Client: The target is a HicB-like antitoxin domain-containing protein from Lachnospiraceae: MTYYYPAVIRKKEDGYRVDVIDLEDCYGEGKTKEEALEDARYAGVNWLLVESEESMDFPRQTHLDDIVLGEGEEKTMLAFLMPKEGWDE

The starting nanobody, numbered sequentially along its chain, is: QVQLVESGGGLVQAGGSLRLACIASGRTSSIKKMAWFRQAPGKEREFVAAIRVKDGSTYYGESVKGRFTISRDNAKNTVYLQMNRLKPEDTAVYFCAARAILRSPRGRRELVEFWGQGTQVTVSS

Structure prediction before any mutation:
């Protein structure tokens, strides 16, 4: 199952931070934009796995067009490919 | 950290029964699910059974439904696998596994898997 959530890419003094704005405290970091995005993908899959142990009521997606960016920020949609569990099949 | 120790494996004749136990220690309050898997030589690891800690729901692989029963005791640290009507095809190393929610060094909540060393079950004809 694949879930989609928007993210905001922010340049930092020693690299990048990518926040998955609809998922509380979900972000990635890296020295390059690509590393930060990959870290955010890992964090998002993990966030959703943890949340699924509590409920399957995931947060609503914010539409990309509704995101207001600050100076120097970028936005993108991230895909989170959830692994098959295999424990409750 | 969570540590898992299996016991109860051994040699048994076809048609017989065996009861495996898995004792969890360490951060056991973090465990959300426990399961049994098995692996025979030259084959992929196969799901056997799982139990959800929250509500006690159980799940079984098709090859063991109706013959095996997973259970958890009231102390919440031990999971059992009761194996009945054993067949030679059940011969494998049986592994206990747990999924827990722990905090990473960065403070993120993560779903982490823990595995025991396994216990051998051999079913003779």
């Amino acid at each position: 199952m694949t879930y989609y959530y928007p993210a905001v890419i922010r340049k930092k003094e020693d690299g990048y931070r990518v926040d998955v704005i609809d998922l509380e405290d979900c972000y990635g970091e890296g020295k390059t934009k690509e590393e930060a995005l990959e870290d955010a993908r890992y964090a998002g899959v993990n966030w959703l796995l943890v949340e699924s142990e509590e409920s399957m009521d995931f947060p609503r997606q914010t539409h990309l067009d509704d995101i207001v960016l600050g100076e120097g920020e970028e936005k993108t949609m991230l895909a989170f490919l959830m692994p098959k569990e295999g424990w409750d099949e | 950290q969570v540590q898992l120790v299996e016991s109860g494996g051994g040699l048994v004749q076809a048609g017989g029964s065996l009861r495996l136990a898995c004792i969890a220690s360490g951060r056991t309050s973090s465990i959300k699910k426990m399961a049994w898997f098995r692996q025979a030589p030259g084959k992929e690891r196969e799901f056997v059974a799982a139990i959800r800690v929250k509500d006690g729901s159980t799940y079984y692989g098709e090859s063991v439904k109706g013959r095996f029963t997973i259970s958890r005791d009231n102390a919440k640290n031990t999971v059992y696998l009761q194996m009945n009507r054993l067949k030679p095809e059940d011969t494998a190393v049986y592994f206990c596994a747990a999924r827990a929610i722990l905090r990473s060094p960065r403070g993120r909540r993560e779903l982490v898997e823990f595995w025991g060393q396994g216990t051998q079950v051999t079913v003779s004809s």

Consultant: All structures and effects on binding here are computed, not measured.

Client: What do K33E and A35I in CDR1 do together with A50M in CDR2?

Consultant: They are predicted to diminish binding sharply. The binder's Lys33 originally forms salt bridges with target Glu53 and Asp88 and, like Ala35, rests against target Trp87. The variant cannot be placed reliably, so charge repulsion and crowding are only possible causes. The starting design stays.

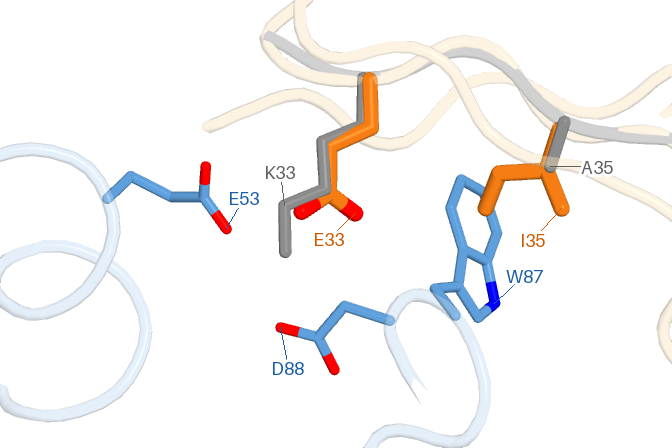
K33E and A35I are overlaid on the earlier pose near target Glu53, Trp87 and Asp88, with old side chains gray, new ones orange and target residues blue. The close-ups each come from a single predicted structure, whose polar contacts are dashed; the description keeps to bonds found in a majority of the models.

Client: What about K32S in CDR1?

Consultant: It is expected to enhance affinity, and becomes the current lead. Lysine only grazes target Glu53 and Glu54, whereas serine hydrogen-bonds to Glu53. A short polar side chain seems to fit better beside this helix.

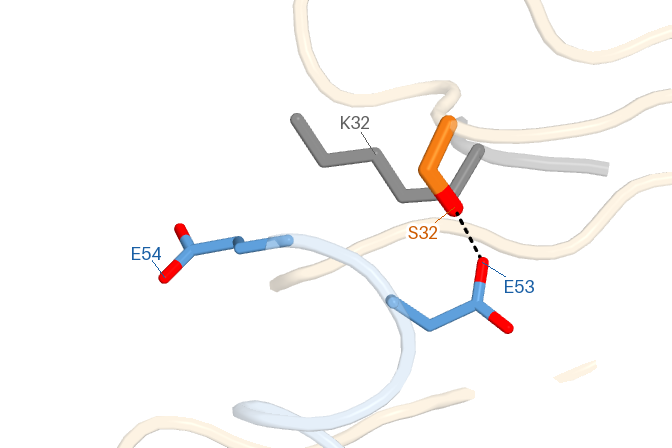
K32S is shown with target Glu53 and Glu54.

Client: And R109G in CDR3?

Consultant: This mutation is predicted to diminish binding, so Arg109 stays. Glycine keeps the backbone hydrogen bond to target Asn46 but has no side chain to cover Val50 or pair with Glu54. The binder's neighboring Arg108 also loses contacts, suggesting that the loop shifts.

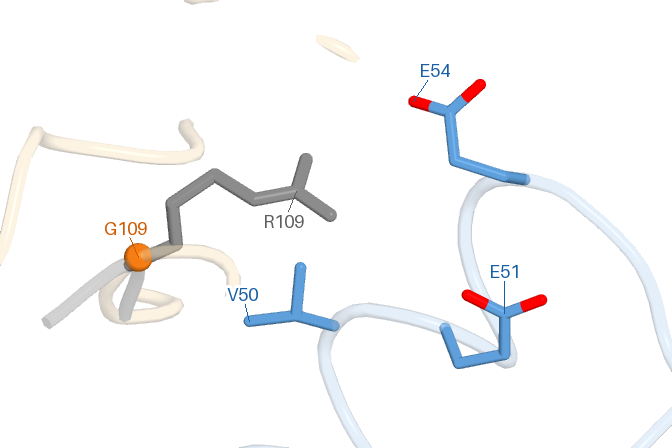
R109G is shown with target Val50, Glu51 and Glu54.

Client: How do S104D and R106K in CDR3 fare?

Consultant: Together they are predicted to boost binding, and both carry forward. Lys106 keeps arginine's salt bridge to target Asp39, adding one to Glu29 and a backbone hydrogen bond to Tyr27. Binder position 104 makes no lasting contact either way, so Lys106 is the likelier contributor, though its effect is not isolated.

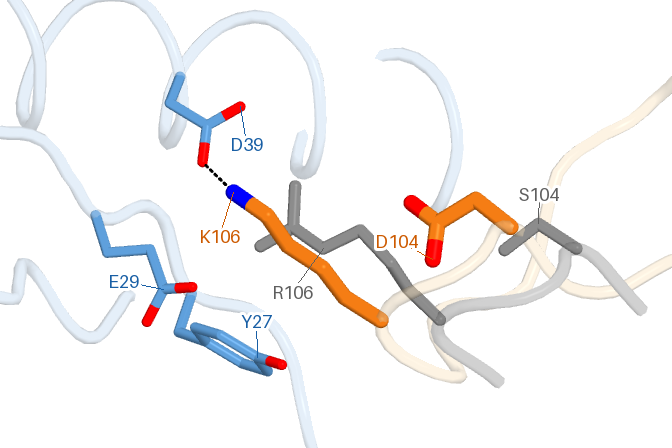
R106K and S104D appear with target Tyr27, Glu29 and Asp39.

Client: What if CDR3 takes I101V, R109K and E113L?

Consultant: That variant is expected to reduce affinity and is dropped. Binder positions 101 and 109 still touch target Val50, and 113 still touches target Trp87. Binder Glu110 loses a hydrogen bond to target Tyr42, but the contacts otherwise explain little.

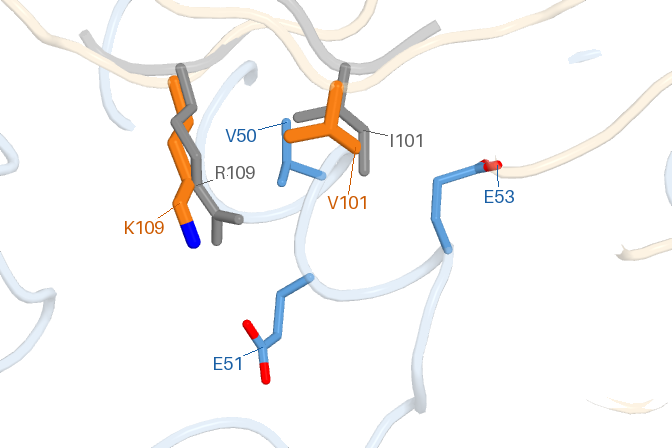
R109K and I101V appear with target Val50, Glu51 and Glu53.

Client: What does S32K do?

Consultant: Restoring lysine is predicted to diminish binding. It gives up serine's hydrogen bond and packing with target Glu53, consistent with the earlier comparison. Ser32 stays.

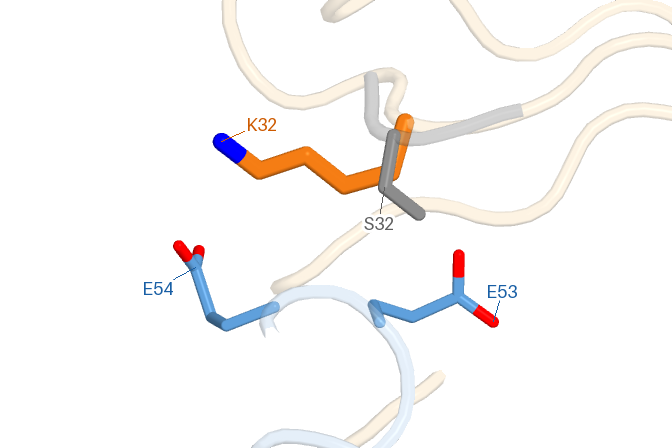
S32K is shown with target Glu53 and Glu54.

Client: And L111S in CDR3?

Consultant: It is expected to reduce affinity greatly, so leucine remains. Leu111 lies against target Leu49 and Glu53, while serine reaches only Leu49. This helix face probably needs a larger nonpolar partner.

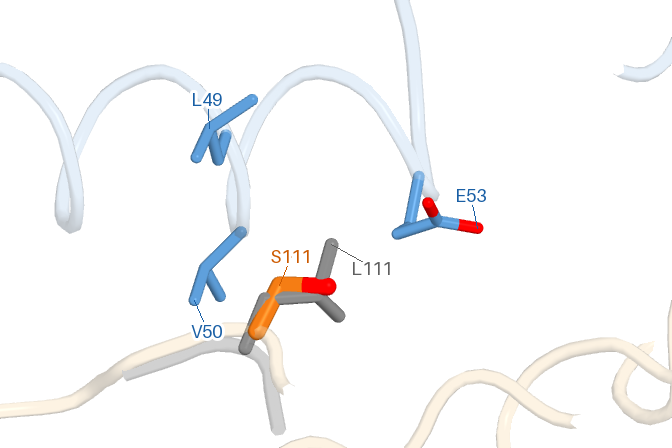
L111S is shown with target Leu49, Val50 and Glu53.

Client: How about R99K, also in CDR3?

Consultant: The swap is predicted to boost binding and joins the current lead. Both side chains pair with target Glu85 and lie against Trp87, so the contacts do not explain the preference.

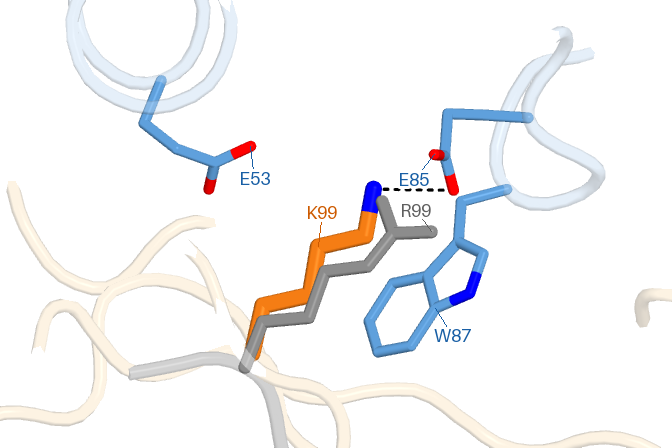
R99K is shown with target Glu53, Glu85 and Trp87.

Client: What happens with S32N, plus A97W and E113W in CDR3?

Consultant: They are expected to reduce affinity severely and are discarded. Asn32 still hydrogen-bonds to target Glu53, but neither new tryptophan keeps its predecessor's contact with target Trp87. Binder Ala35 and Lys99 lose that ring too, suggesting that added bulk displaces it.

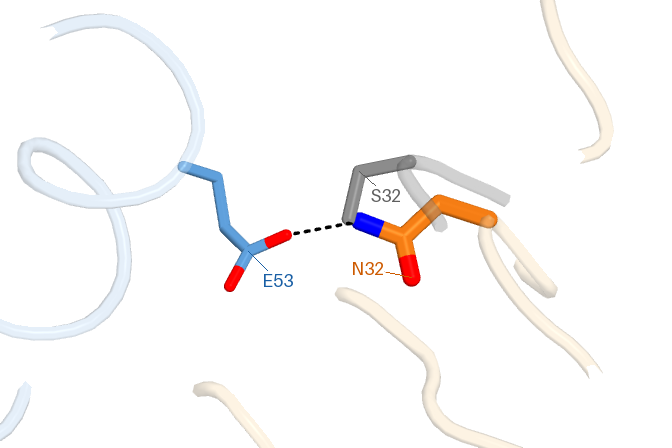
S32N is shown with target Glu53.

Client: And Y59E in CDR2 with K99S?

Consultant: The pair is predicted to diminish binding, leaving the current lead unchanged. Ser99 still touches target Trp87 but cannot form lysine's salt bridge to Glu85. Binder Glu59, replacing a tyrosine with no stable contact, sits near the like-charged target Asp88. Either change could hurt on this acidic surface.

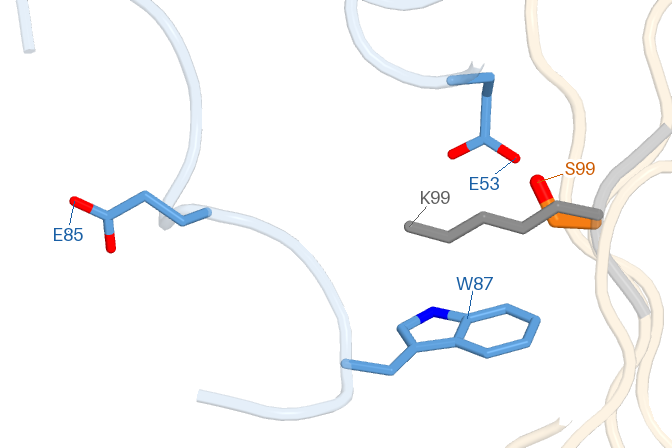
K99S is shown with target Glu53, Glu85 and Trp87.

Client: What does K33R do?

Consultant: Predicted affinity is about the same, so it is not adopted. Arginine retains lysine's contacts with target Glu53 and Trp87 and adds a salt bridge to Glu85, with no evident benefit here.

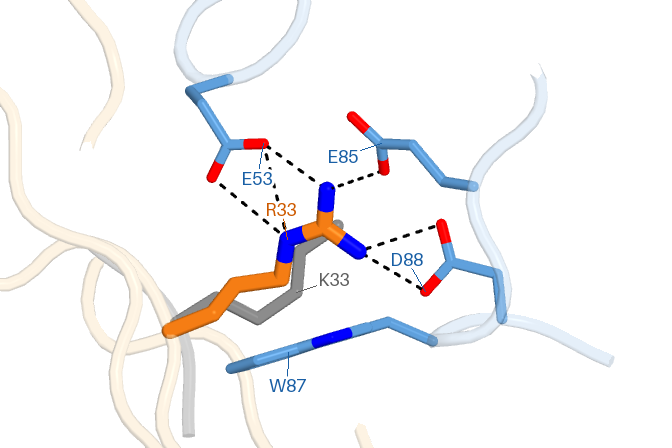
K33R is shown with target Glu53, Glu85, Trp87 and Asp88.

Client: What about K33R with D55S in CDR2 and E110Y in CDR3?

Consultant: This combination is expected to enhance affinity and becomes the current lead. Arg33 bridges target Glu53 and Glu85, now also packing against Glu53. Binder Tyr110 stays against target Asn46 but loses glutamate's hydrogen bond to Tyr42, and binder position 55 has no steady contact before or after. Shedding negative charge may suit the acidic target, though the credit cannot be divided from this variant.

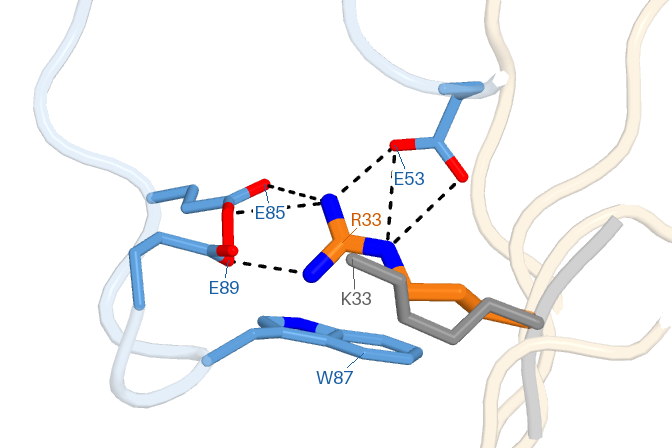
K33R is shown with target Glu53, Glu85, Trp87 and Glu89.

Client: How do R33F and M34R in CDR1 fare with Y110F?

Consultant: They are predicted to diminish binding substantially, and none is kept. Phe33 preserves packing against target Glu53 and Trp87 but cannot form salt bridges, and binder Lys99 loses its bridge to target Glu85. Lost charge pairing is a plausible cause, since binder Arg34 makes no stable contact and Phe110 still meets target Asn46.

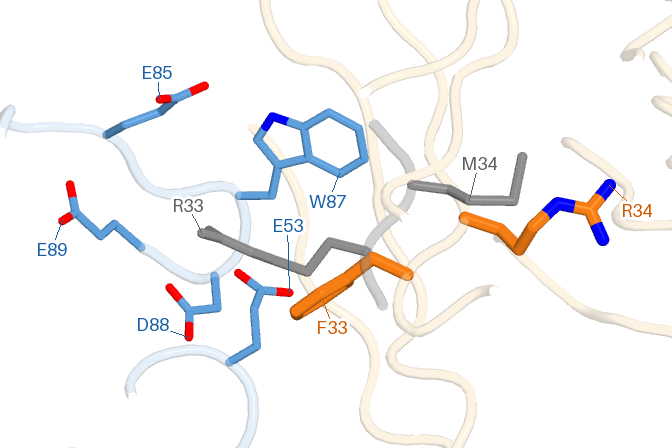
R33F and M34R appear with target Glu53, Glu85 and Trp87.

Client: And R33K alone?

Consultant: Going back to lysine is expected to reduce affinity, so Arg33 stays. The salt bridges survive, but binder positions 32 and 33 stop packing against target Glu53. Because the two residues were about equal earlier, arginine's advantage seems to depend on the accompanying mutations.

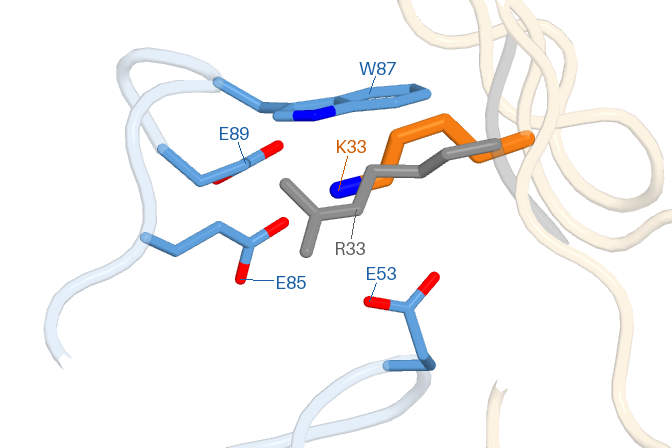
R33K is shown with target Glu53, Glu85, Trp87 and Glu89.

Client: What about A35I and A97Y with R52Y in CDR2?

Consultant: This variant is predicted to diminish binding and is set aside. Both alanines touch target Trp87, while their larger replacements hardly do, and other binder residues lose the ring too, again suggesting crowding. Binder Tyr52 merely rests against target Glu53, where arginine bonded to its backbone and formed salt bridges with Glu53 and Glu89.

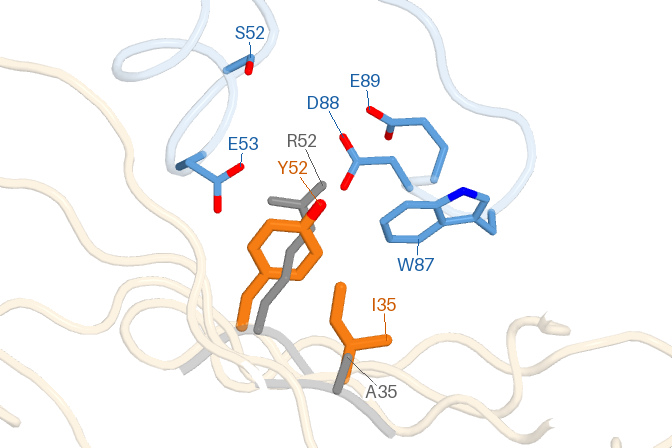
R52Y and A35I appear with target Glu53, Trp87 and Glu89.

Client: And K99R, K106R and Y110E?

Consultant: These reversions are expected to reduce affinity and are not kept. Arg99 gains a salt bridge to target Glu53, binder Arg106 gains one to target Asp39, and binder Glu110 still touches target Asn46. The contacts do not account for the result, although it agrees with earlier variants.

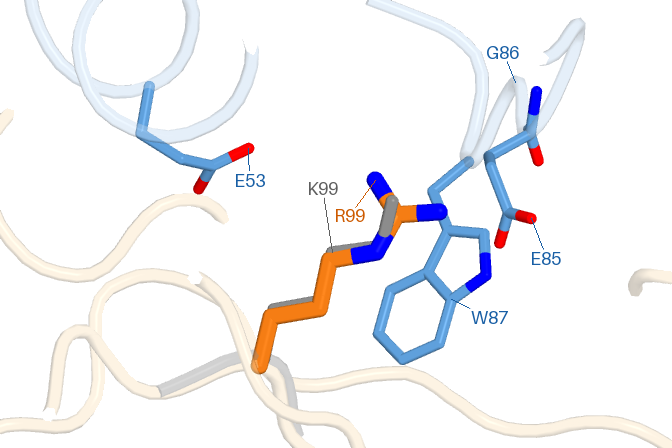
K99R is shown with target Glu53, Glu85, Gly86 and Trp87.

Client: Which design comes out best overall?

Consultant: The one carrying K32S, K33R, D55S, R99K, S104D, R106K and E110Y, which together are predicted to boost binding greatly over the start: QVQLVESGGGLVQAGGSLRLACIASGRTSSISRMAWFRQAPGKEREFVAAIRVKSGSTYYGESVKGRFTISRDNAKNTVYLQMNRLKPEDTAVYFCAAKAILRDPKGRRYLVEFWGQGTQVTVSS

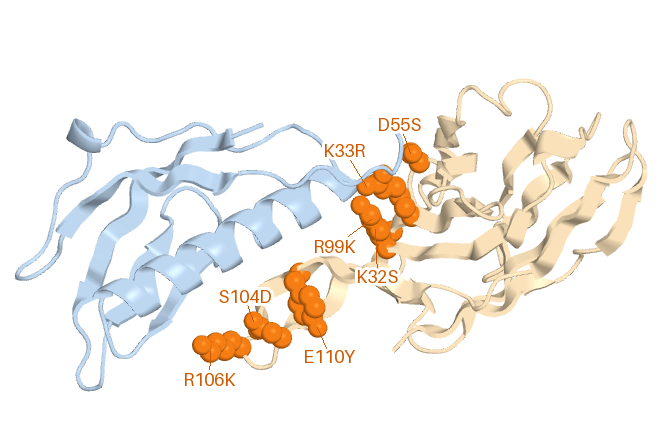
The final complex shows the target in pale blue and the binder in pale orange, with side chains changed from the start as orange spheres.

Client: What does this target want from a binder?

Consultant: The predictions favor room for target Trp87, cradled by the binder's small Ala35 and Ala97 and its framework Phe37 and Phe47. Around it, they favor positive binder residues Arg33, Arg52 and Lys99 facing target Glu53, Glu85 and Glu89. Binder Lys106 and Arg108 similarly meet target Glu29 and Asp39.

Along the target helix, they favor the binder's short polar Ser32 and nonpolar Leu111, with its Ile101 and Arg109 covering target Val50. They disfavor stripping the side chain at binder position 109 or shrinking 111 to serine. Combined mutations also argue against bulk around target Trp87, losing positive charge at binder positions 33 or 99, and placing acids beside the target's own. Extra salt bridges alone do not guarantee better predicted affinity.